Biochemist: The target is a hemerythrin domain-containing protein from Micromonosporaceae: MTDVITLIEQDHRALEELFERLQSGSADRELLFQQMAAMLTAHSRAEEAEVYPAIAKAGEQDEVDHAREEHAQADELVAQLKTMDPESAEFGEVLARLIDAVNEHVAEEESTTLPALRDSVDGERLEQLAESFLARRGQELENGPSPQQVDPDTGQGSGEQTKAELLKQAAERDLPGRSQMTKDELREALKTVGE

The starting design is a helical minibinder of 78 residues: MSEEEILEEIIEILLQIIKILKIILRILRKIKKEADEEGDKELEDIVEEQIDIVKEEIKEVRKLRKEFRDELIKVRGQ

Predicted starting complex, target first:
């Protein structure tokens, strides 16, 4: 049986992967941002509803208050980013602040808050919290902006992209000589630009 | 060691200090509970004062850590 602390840490690792991909510029930034925002919001709401009450009961109310302030700050930065052009310099600056705020929250939570929860309740309770956390997180993902509303055919493409699709991307990027390139040459040229 | 690397190390050290302060806080709370159960009001009052001090120290270390994080963001943007 998985406990809630393991699930929370798994979410943190998934968020960190999305942050790394967002900052690398190697993928569809708008799609990745929507996925990250949905995951972050659902994670935060599930913690607030199903986990933080147990932490407060363990005598750590001031830590819950601090964590809620950090969630509110992250929520504000996400809302700001949603109004911005993902290719703008301003988006990059606000994104860096969001990532820093979330990484700070994660660092303190994993090193102090979650160990305190583990020490204050037994394993059966941690498994019950895991079940509640998963249910609430799933509810939040279903009700919010969802990556499943994104066309899967616009993915990052392996061998499934056609030459016509690659030429369209190259034209959007104004790549010289694109009409004379093979499919493989187009893929490599777009890969370099996308890095 | 670069300025970025120095800032990163300071930020990590401050997190470890917060961790230690929280361990101390939990120990103080256990001592307070035992003092209350034994009816030792003088010890209970002393420990409560120490709890308040440690809570304030945690707030101050978090504030300092944020100042260094803000500086790190500036250095990375250069």
């Amino acid at each position: 049986m998985t406990d809630v602390i393991t699930l929370i840490e798994q979410d943190h690792r998934a968020l960190e992967e999305l942050f790394e991909r967002l900052q690398s510029g190697s993928a569809d930034r708008e799609l990745l941002f929507q996925q990250m925002a949905a995951m972050l919001t659902a994670h935060s709401r599930a913690e607030e509803a199903e986990v933080y009450p147990a932490i407060a009961k363990a005598g750590e109310q001031d830590e819950v208050d601090h964590a809620r302030e950090e969630h509110a700050q992250a929520d504000e930065l996400v809302a700001q980013l949603k109004t911005m052009d993902p290719e703008s310099a301003e988006f990059g600056e606000v994104l860096a602040r969001l990532i820093d705020a979330v990484n700070e929250h994660v660092a303190e939570e994993e090193s102090t808050t979650l160990p305190a929860l583990r020490d204050s309740v037994d394993g059966e309770r941690l498994e019950q919290l895991a079940e509640s956390f998963l249910a609430r997180r799933g509810q939040e993902l279903e009700n919010g902006p969802s990556p499943q509303q994104v066309d899967p055919d616009t993915g990052q493409g392996s061998g499934e992209q056609t030459k016509a699709e690659l030429l369209k991307q190259a034209a959007e990027r104004d790549l010289p000589g694109r009409s004379q390139m093979t499919k493989d040459e187009l893929r490599e040229a777009l890969k370099t630009v996308g890095e | 060691m670069s300025e970025e690397e120095i800032l990163e190390e300071i930020i990590e050290i401050l997190l470890q200090i917060i961790k230690i302060l929280k361990i101390i806080l939990r120990i103080l709370r256990k001592i307070k509970k035992e003092a209350d159960e034994e009816g030792d009001k003088e010890l209970e009052d002393i420990v409560e004062e120490q709890i308040d001090i440690v809570k304030e120290e945690i707030k101050e270390v978090r504030k300092l850590r944020k100042e260094f994080r803000d500086e790190l963001i500036k250095v990375r943007g250069q």

Where does it sit?

Structural biologist: On an acidic, mostly helical surface that includes the target's Glu60, Glu63, Asp100, Glu104 and Glu108. All structures and outcomes here are computed predictions, unverified by measurement.

Biochemist: On the binder's second helix, Lys55 grazes target Asp62, while Arg62 salt-bridges target Glu63 and Glu108 and rests on His66. Would K55A with R62Q strengthen the grip?

Structural biologist: No, the predicted grip is far weaker, with no reliable pose. Losing arginine's charge pairing is a likely cause, though neither edit is isolated.

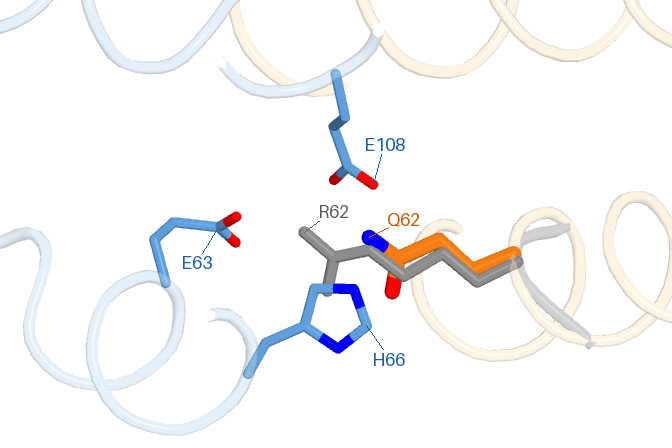
R62Q laid onto the earlier pose, with the old side chain gray, the new orange, and target Glu63, His66 and Glu108 blue. Each close-up shows one of several predicted models, with close polar atoms joined by dashes; the discussion ignores those that don't recur across predictions.

Biochemist: Ile18, on the binder's first helix, brushes target Glu108. Would I18M with R62Q make a stronger or weaker binder?

Structural biologist: Much weaker in prediction, again without a dependable placement. The shared R62Q edit is the natural suspect.

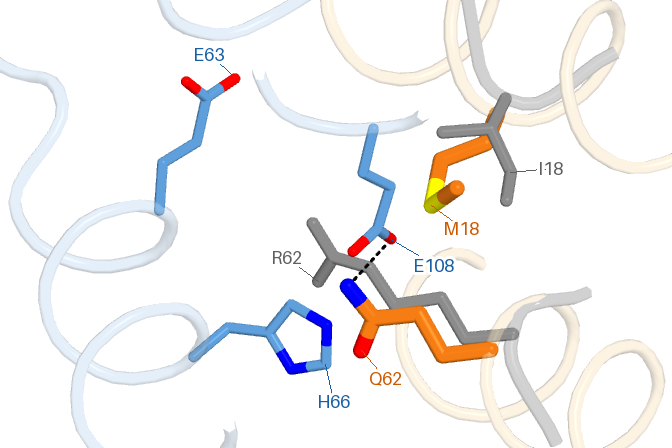
R62Q and I18M with target Glu63, His66 and Glu108.

Biochemist: Gly77, near the binder's end, has no lasting target contact. Does it attach better after G77L?

Structural biologist: Yes, it is predicted to, and this variant becomes the incumbent. Leucine finds no steady partner either, and binder Arg26 leaves target Ala116, so contacts don't explain the gain.

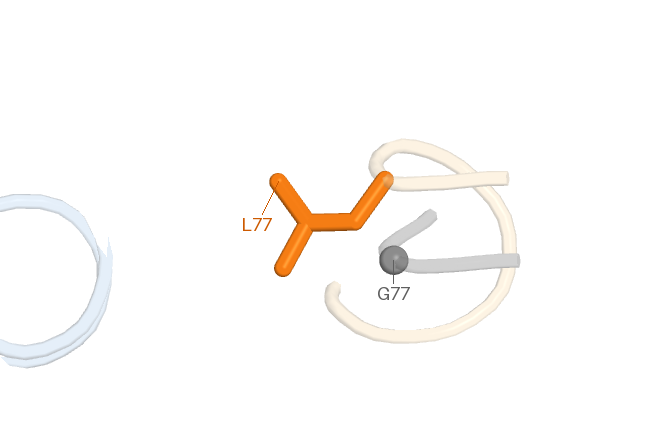
G77L, with no target residue close enough to draw.

Biochemist: Binder Ile73 lies against target Asp100. Would I73L tighten the hold?

Structural biologist: No, predicted binding stays roughly level, so isoleucine remains. Leucine meets target Ala96 and Arg97 instead, while binder Arg69 stops packing against Asp100, apparently an even trade.

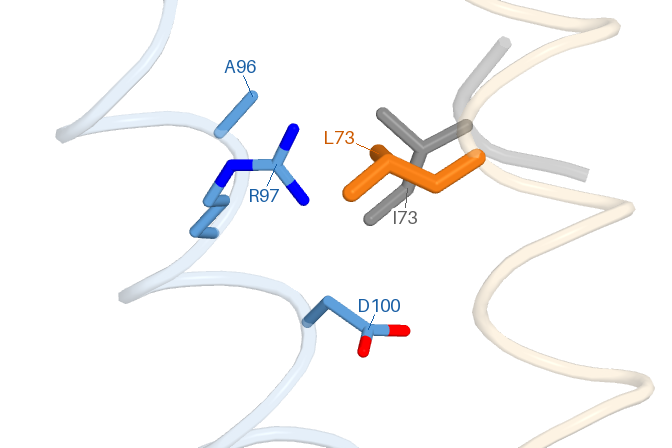
I73L with target Ala96, Arg97 and Asp100.

Biochemist: Binder Lys22 salt-bridges target Glu63 and Glu108 and hydrogen-bonds to Thr112, packing against each. Is K22Q stronger or weaker?

Structural biologist: Weaker, as modelled. Glutamine hydrogen-bonds to Glu63, but binder Leu15 and Arg62 lose contacts with Glu108, and binder Lys19 with Thr112. A new bridge from binder Lys55 to target Asp62 seems insufficient to offset the missing charge.

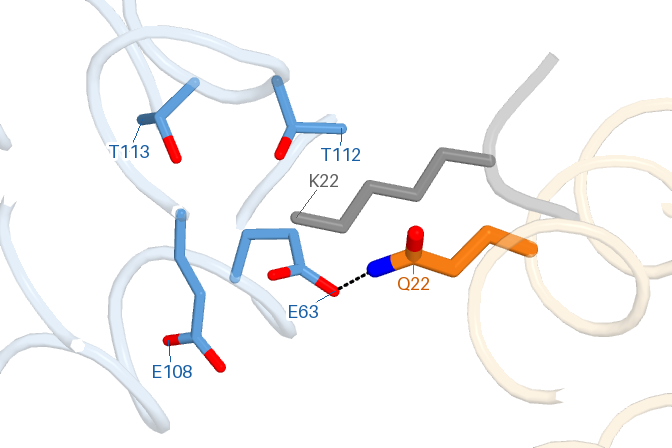
K22Q with target Glu63, Glu108, Thr112 and Thr113.

Biochemist: In the incumbent, Arg65 only skims target Glu104 and Ala107. Is attachment better after R65Y?

Structural biologist: No, it is predicted to be far poorer, with no convincing pose. Even a loosely placed positive charge may matter on this acidic surface.

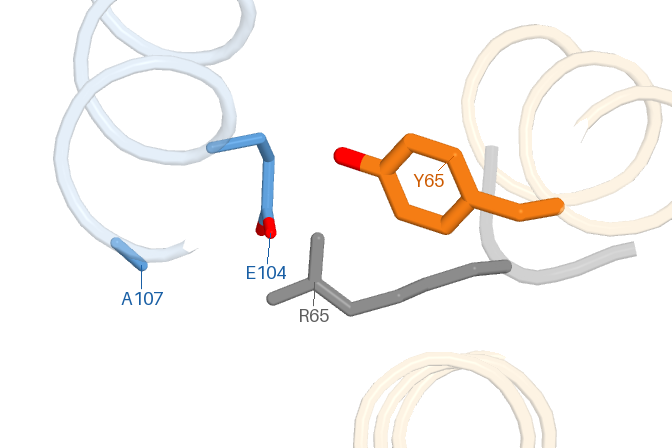
R65Y with target Glu104 and Ala107.

Biochemist: Would I18H, where the binder lightly touches target Glu108, strengthen the grip?

Structural biologist: No, it weakens the modelled grip. Histidine settles against Glu108, but binder Leu15 and Lys22 lose contacts there. Lys22 also gives up its hydrogen bond to target Thr112 and pairs with Glu60, so the ring may displace its neighbours.

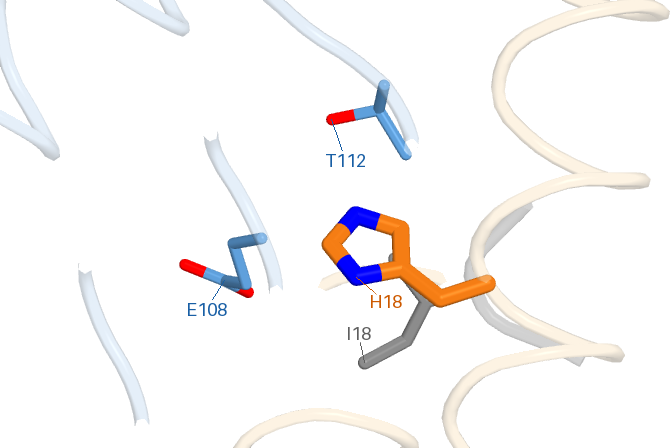
I18H with target Glu108 and Thr112.

Biochemist: Leu15, on the binder's first helix, sits against target Ala107 and Glu108. Would you call L15F stronger or weaker?

Structural biologist: Stronger by prediction, and it joins G77L in the incumbent. Phenylalanine keeps those partners and reaches target Ser111, although binder Lys19 leaves Thr112. The broader ring probably covers this patch better.

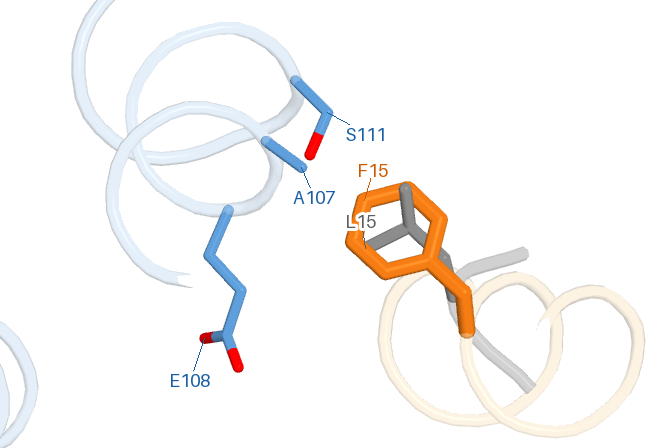
L15F with target Ala107, Glu108 and Ser111.

Biochemist: With that ring on target Ala107, Glu108 and Ser111, does F15Y improve attachment?

Structural biologist: No, predicted attachment falls sharply. Tyrosine holds no steady contact, and binder Lys19 and Lys22 lose target Ser111 and Thr112 respectively, though binder Ile73 gains Ala96. Perhaps the hydroxyl has no room, or is costly to bury.

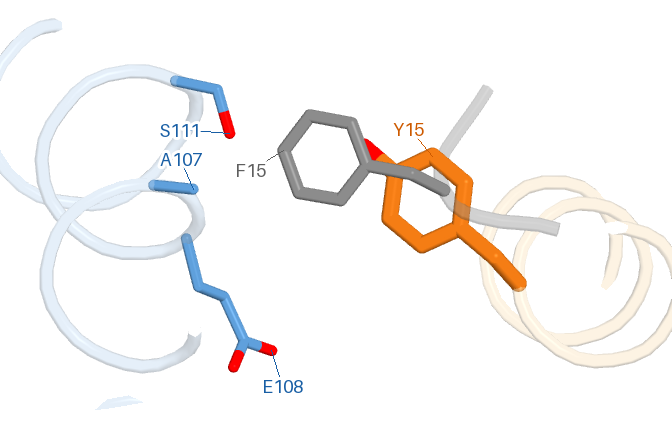
F15Y with target Ala107, Glu108 and Ser111.

Biochemist: Binder Lys22 still engages target Glu63, Glu108 and Thr112, while binder Lys66 just reaches target Gln73. Would K22E with K66M strengthen binding?

Structural biologist: No, computed binding is far weaker, and no clear pose emerges. Glutamate probably repels the target's acids, although K66M could contribute.

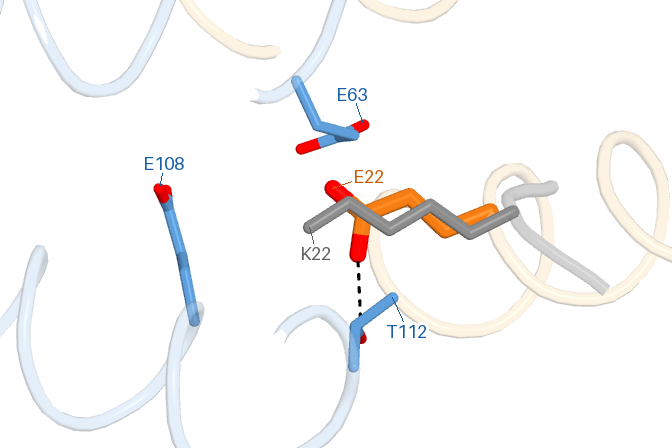
K22E with target Glu63, Glu108 and Thr112.

Biochemist: Binder Arg69 lies along target Asp100 and Glu104, forming salt bridges, while Phe15 covers the target's Ala107 patch. Is F15H with R69K stronger or weaker?

Structural biologist: Much weaker in prediction, with no trustworthy placement. Histidine is more polar than phenylalanine, and lysine lacks arginine's broad hydrogen-bonding head. Either could be responsible.

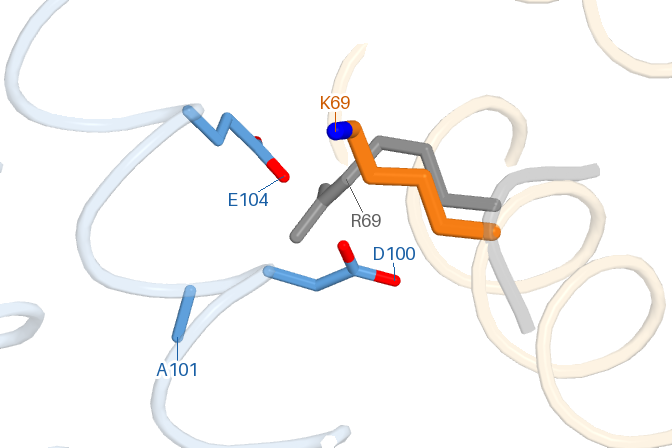
R69K with target Asp100, Ala101 and Glu104.

Biochemist: Does the binder attach better with R69Q alone, replacing that partner of target Asp100 and Glu104?

Structural biologist: No, it is expected to attach far less well. Glutamine hardly reaches those acids, presumably because it is shorter and uncharged.

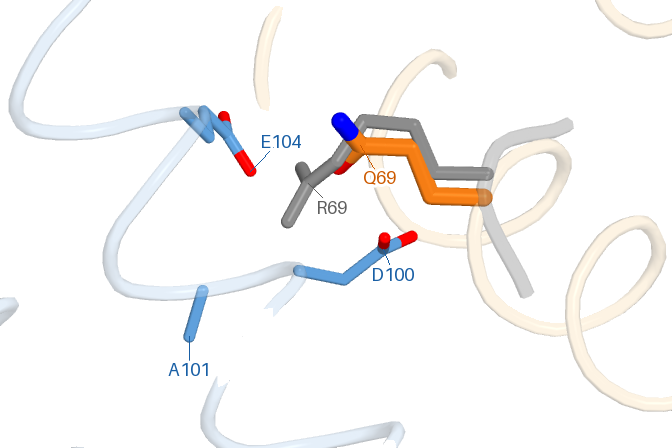
R69Q with target Asp100, Ala101 and Glu104.

Biochemist: Binder Lys32 has no regular target partner, and binder Lys55 now rests on target Asp62. Would K32L with K55I firm up the grip?

Structural biologist: No, predicted binding is about unchanged, and the incumbent stays. Leucine makes no steady contact and isoleucine only grazes Asp62, suggesting these positions are peripheral.

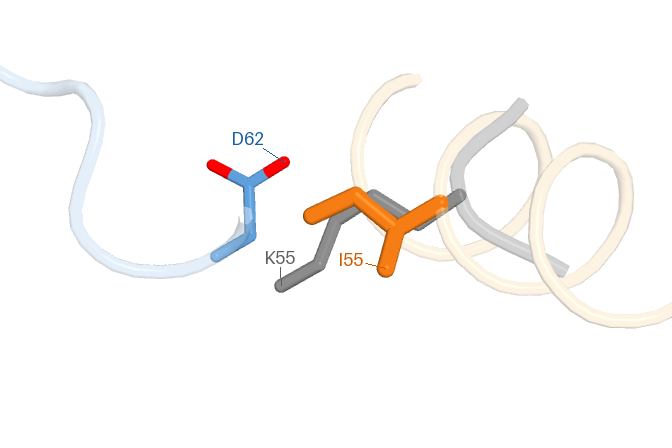
K55I with target Asp62.

Biochemist: Back at the binder arginine bridging target Asp100 and Glu104, is R69M stronger or weaker?

Structural biologist: Far weaker as computed, with no settled pose. Methionine is long but neutral, so packing alone seems unable to replace arginine's salt bridges.

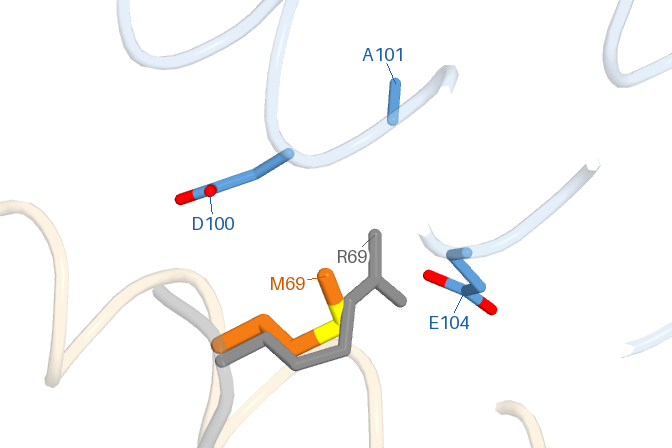
R69M with target Asp100, Ala101 and Glu104.

Biochemist: Binder Leu25 brushes target Asp62, a helical turn from where Lys22 holds target Glu63, Glu108 and Thr112. Is attachment better after K22Q with L25K?

Structural biologist: Yes, predicted attachment improves, and both edits enter the incumbent. Gln22 hydrogen-bonds to Glu63 and rests on Thr112, Lys25 salt-bridges Asp62 and Glu63, and binder Arg29 gains a hydrogen bond to the backbone of target Gly59. Since K22Q alone hurt earlier, Lys25 plausibly restores the missing charge, but no variant isolates it.

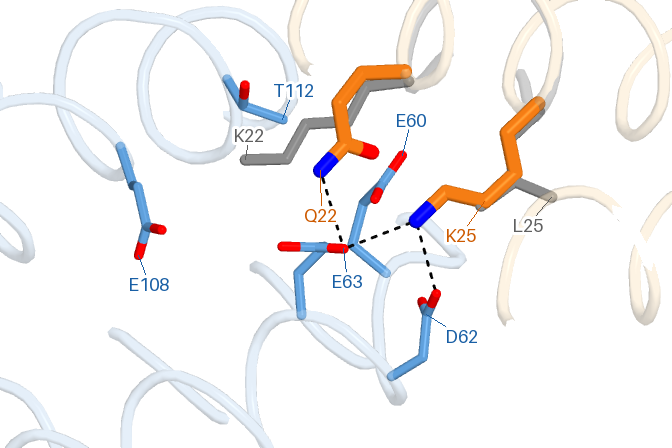
K22Q and L25K with target Glu60, Asp62, Glu63, Glu108 and Thr112.

Biochemist: Binder Arg65 now salt-bridges target Glu104. Would R65Y strengthen this incumbent's grip?

Structural biologist: No, it greatly weakens the predicted grip. Tyrosine lies against Glu104 without pairing with its charge, and binder Arg69 loses its bridge there too. Again, the position seems to need its charge.

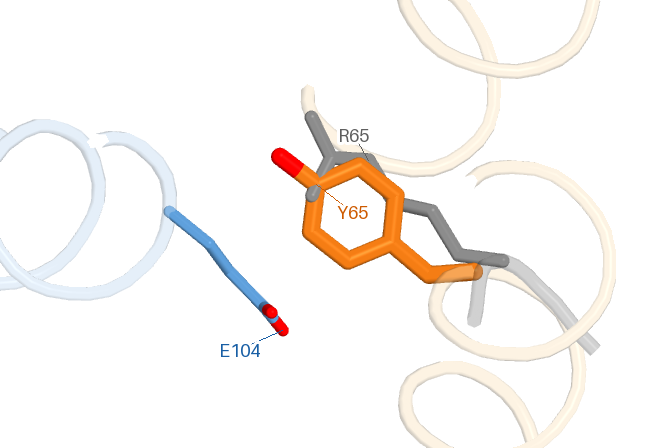
R65Y with target Glu104.

Biochemist: Binder Phe15 still covers target Ala107, Glu108 and Ser111. Would F15V be stronger or weaker?

Structural biologist: Much weaker, as modelled. Valine keeps no steady contact, probably being too short. Binder Arg65 gains packing against target Glu104 and a bridge to Glu108, which apparently cannot compensate.

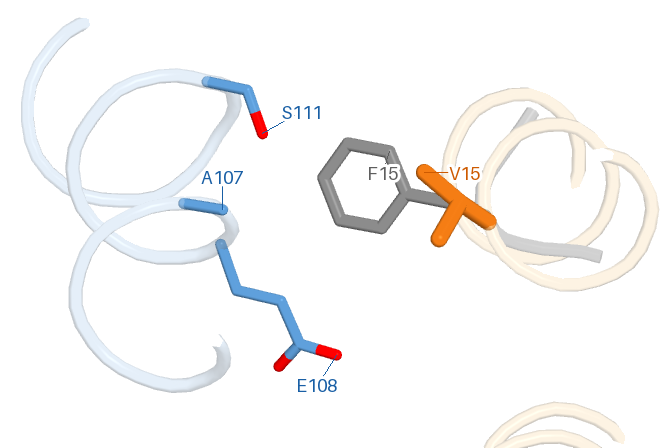
F15V with target Ala107, Glu108 and Ser111.

Biochemist: Which design is best overall?

Structural biologist: The one carrying L15F, K22Q, L25K and G77L, predicted to bind far better than the start, with a confidently modelled interface: MSEEEILEEIIEILFQIIKILQIIKRILRKIKKEADEEGDKELEDIVEEQIDIVKEEIKEVRKLRKEFRDELIKVRLQ

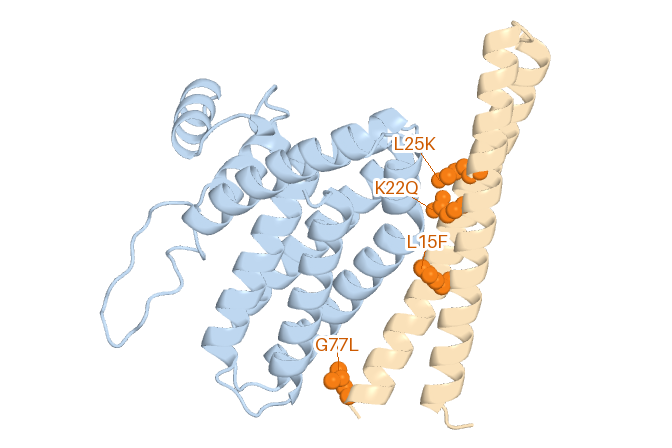
The final complex, with the target pale blue, the binder pale orange and the side chains that differ from the start as orange spheres.

Biochemist: What does this target want from a binder?

Structural biologist: The predictions favor positive side chains facing its acids. On the binder's second helix, that means Arg62 against target Glu63, His66 and Glu108, Arg65 against Glu104, and Arg69 against Asp100 and Glu104. Further along, the binder's nonpolar Ile73 rests on target Arg97 and Asp100, and its Leu77 ends up against target Glu93.

On the first helix, they favor a large nonpolar ring, Phe15, over target Ala107, Glu108 and Ser111, with binder Lys25 and Arg29 meeting the acids from target Glu60 to Glu63. Binder position 22 suits lysine, or glutamine when Lys25 accompanies it.

They argue against neutral replacements for the second helix's interface arginines, tyrosine or valine at 15, histidine at 18, and probably an acid at 22.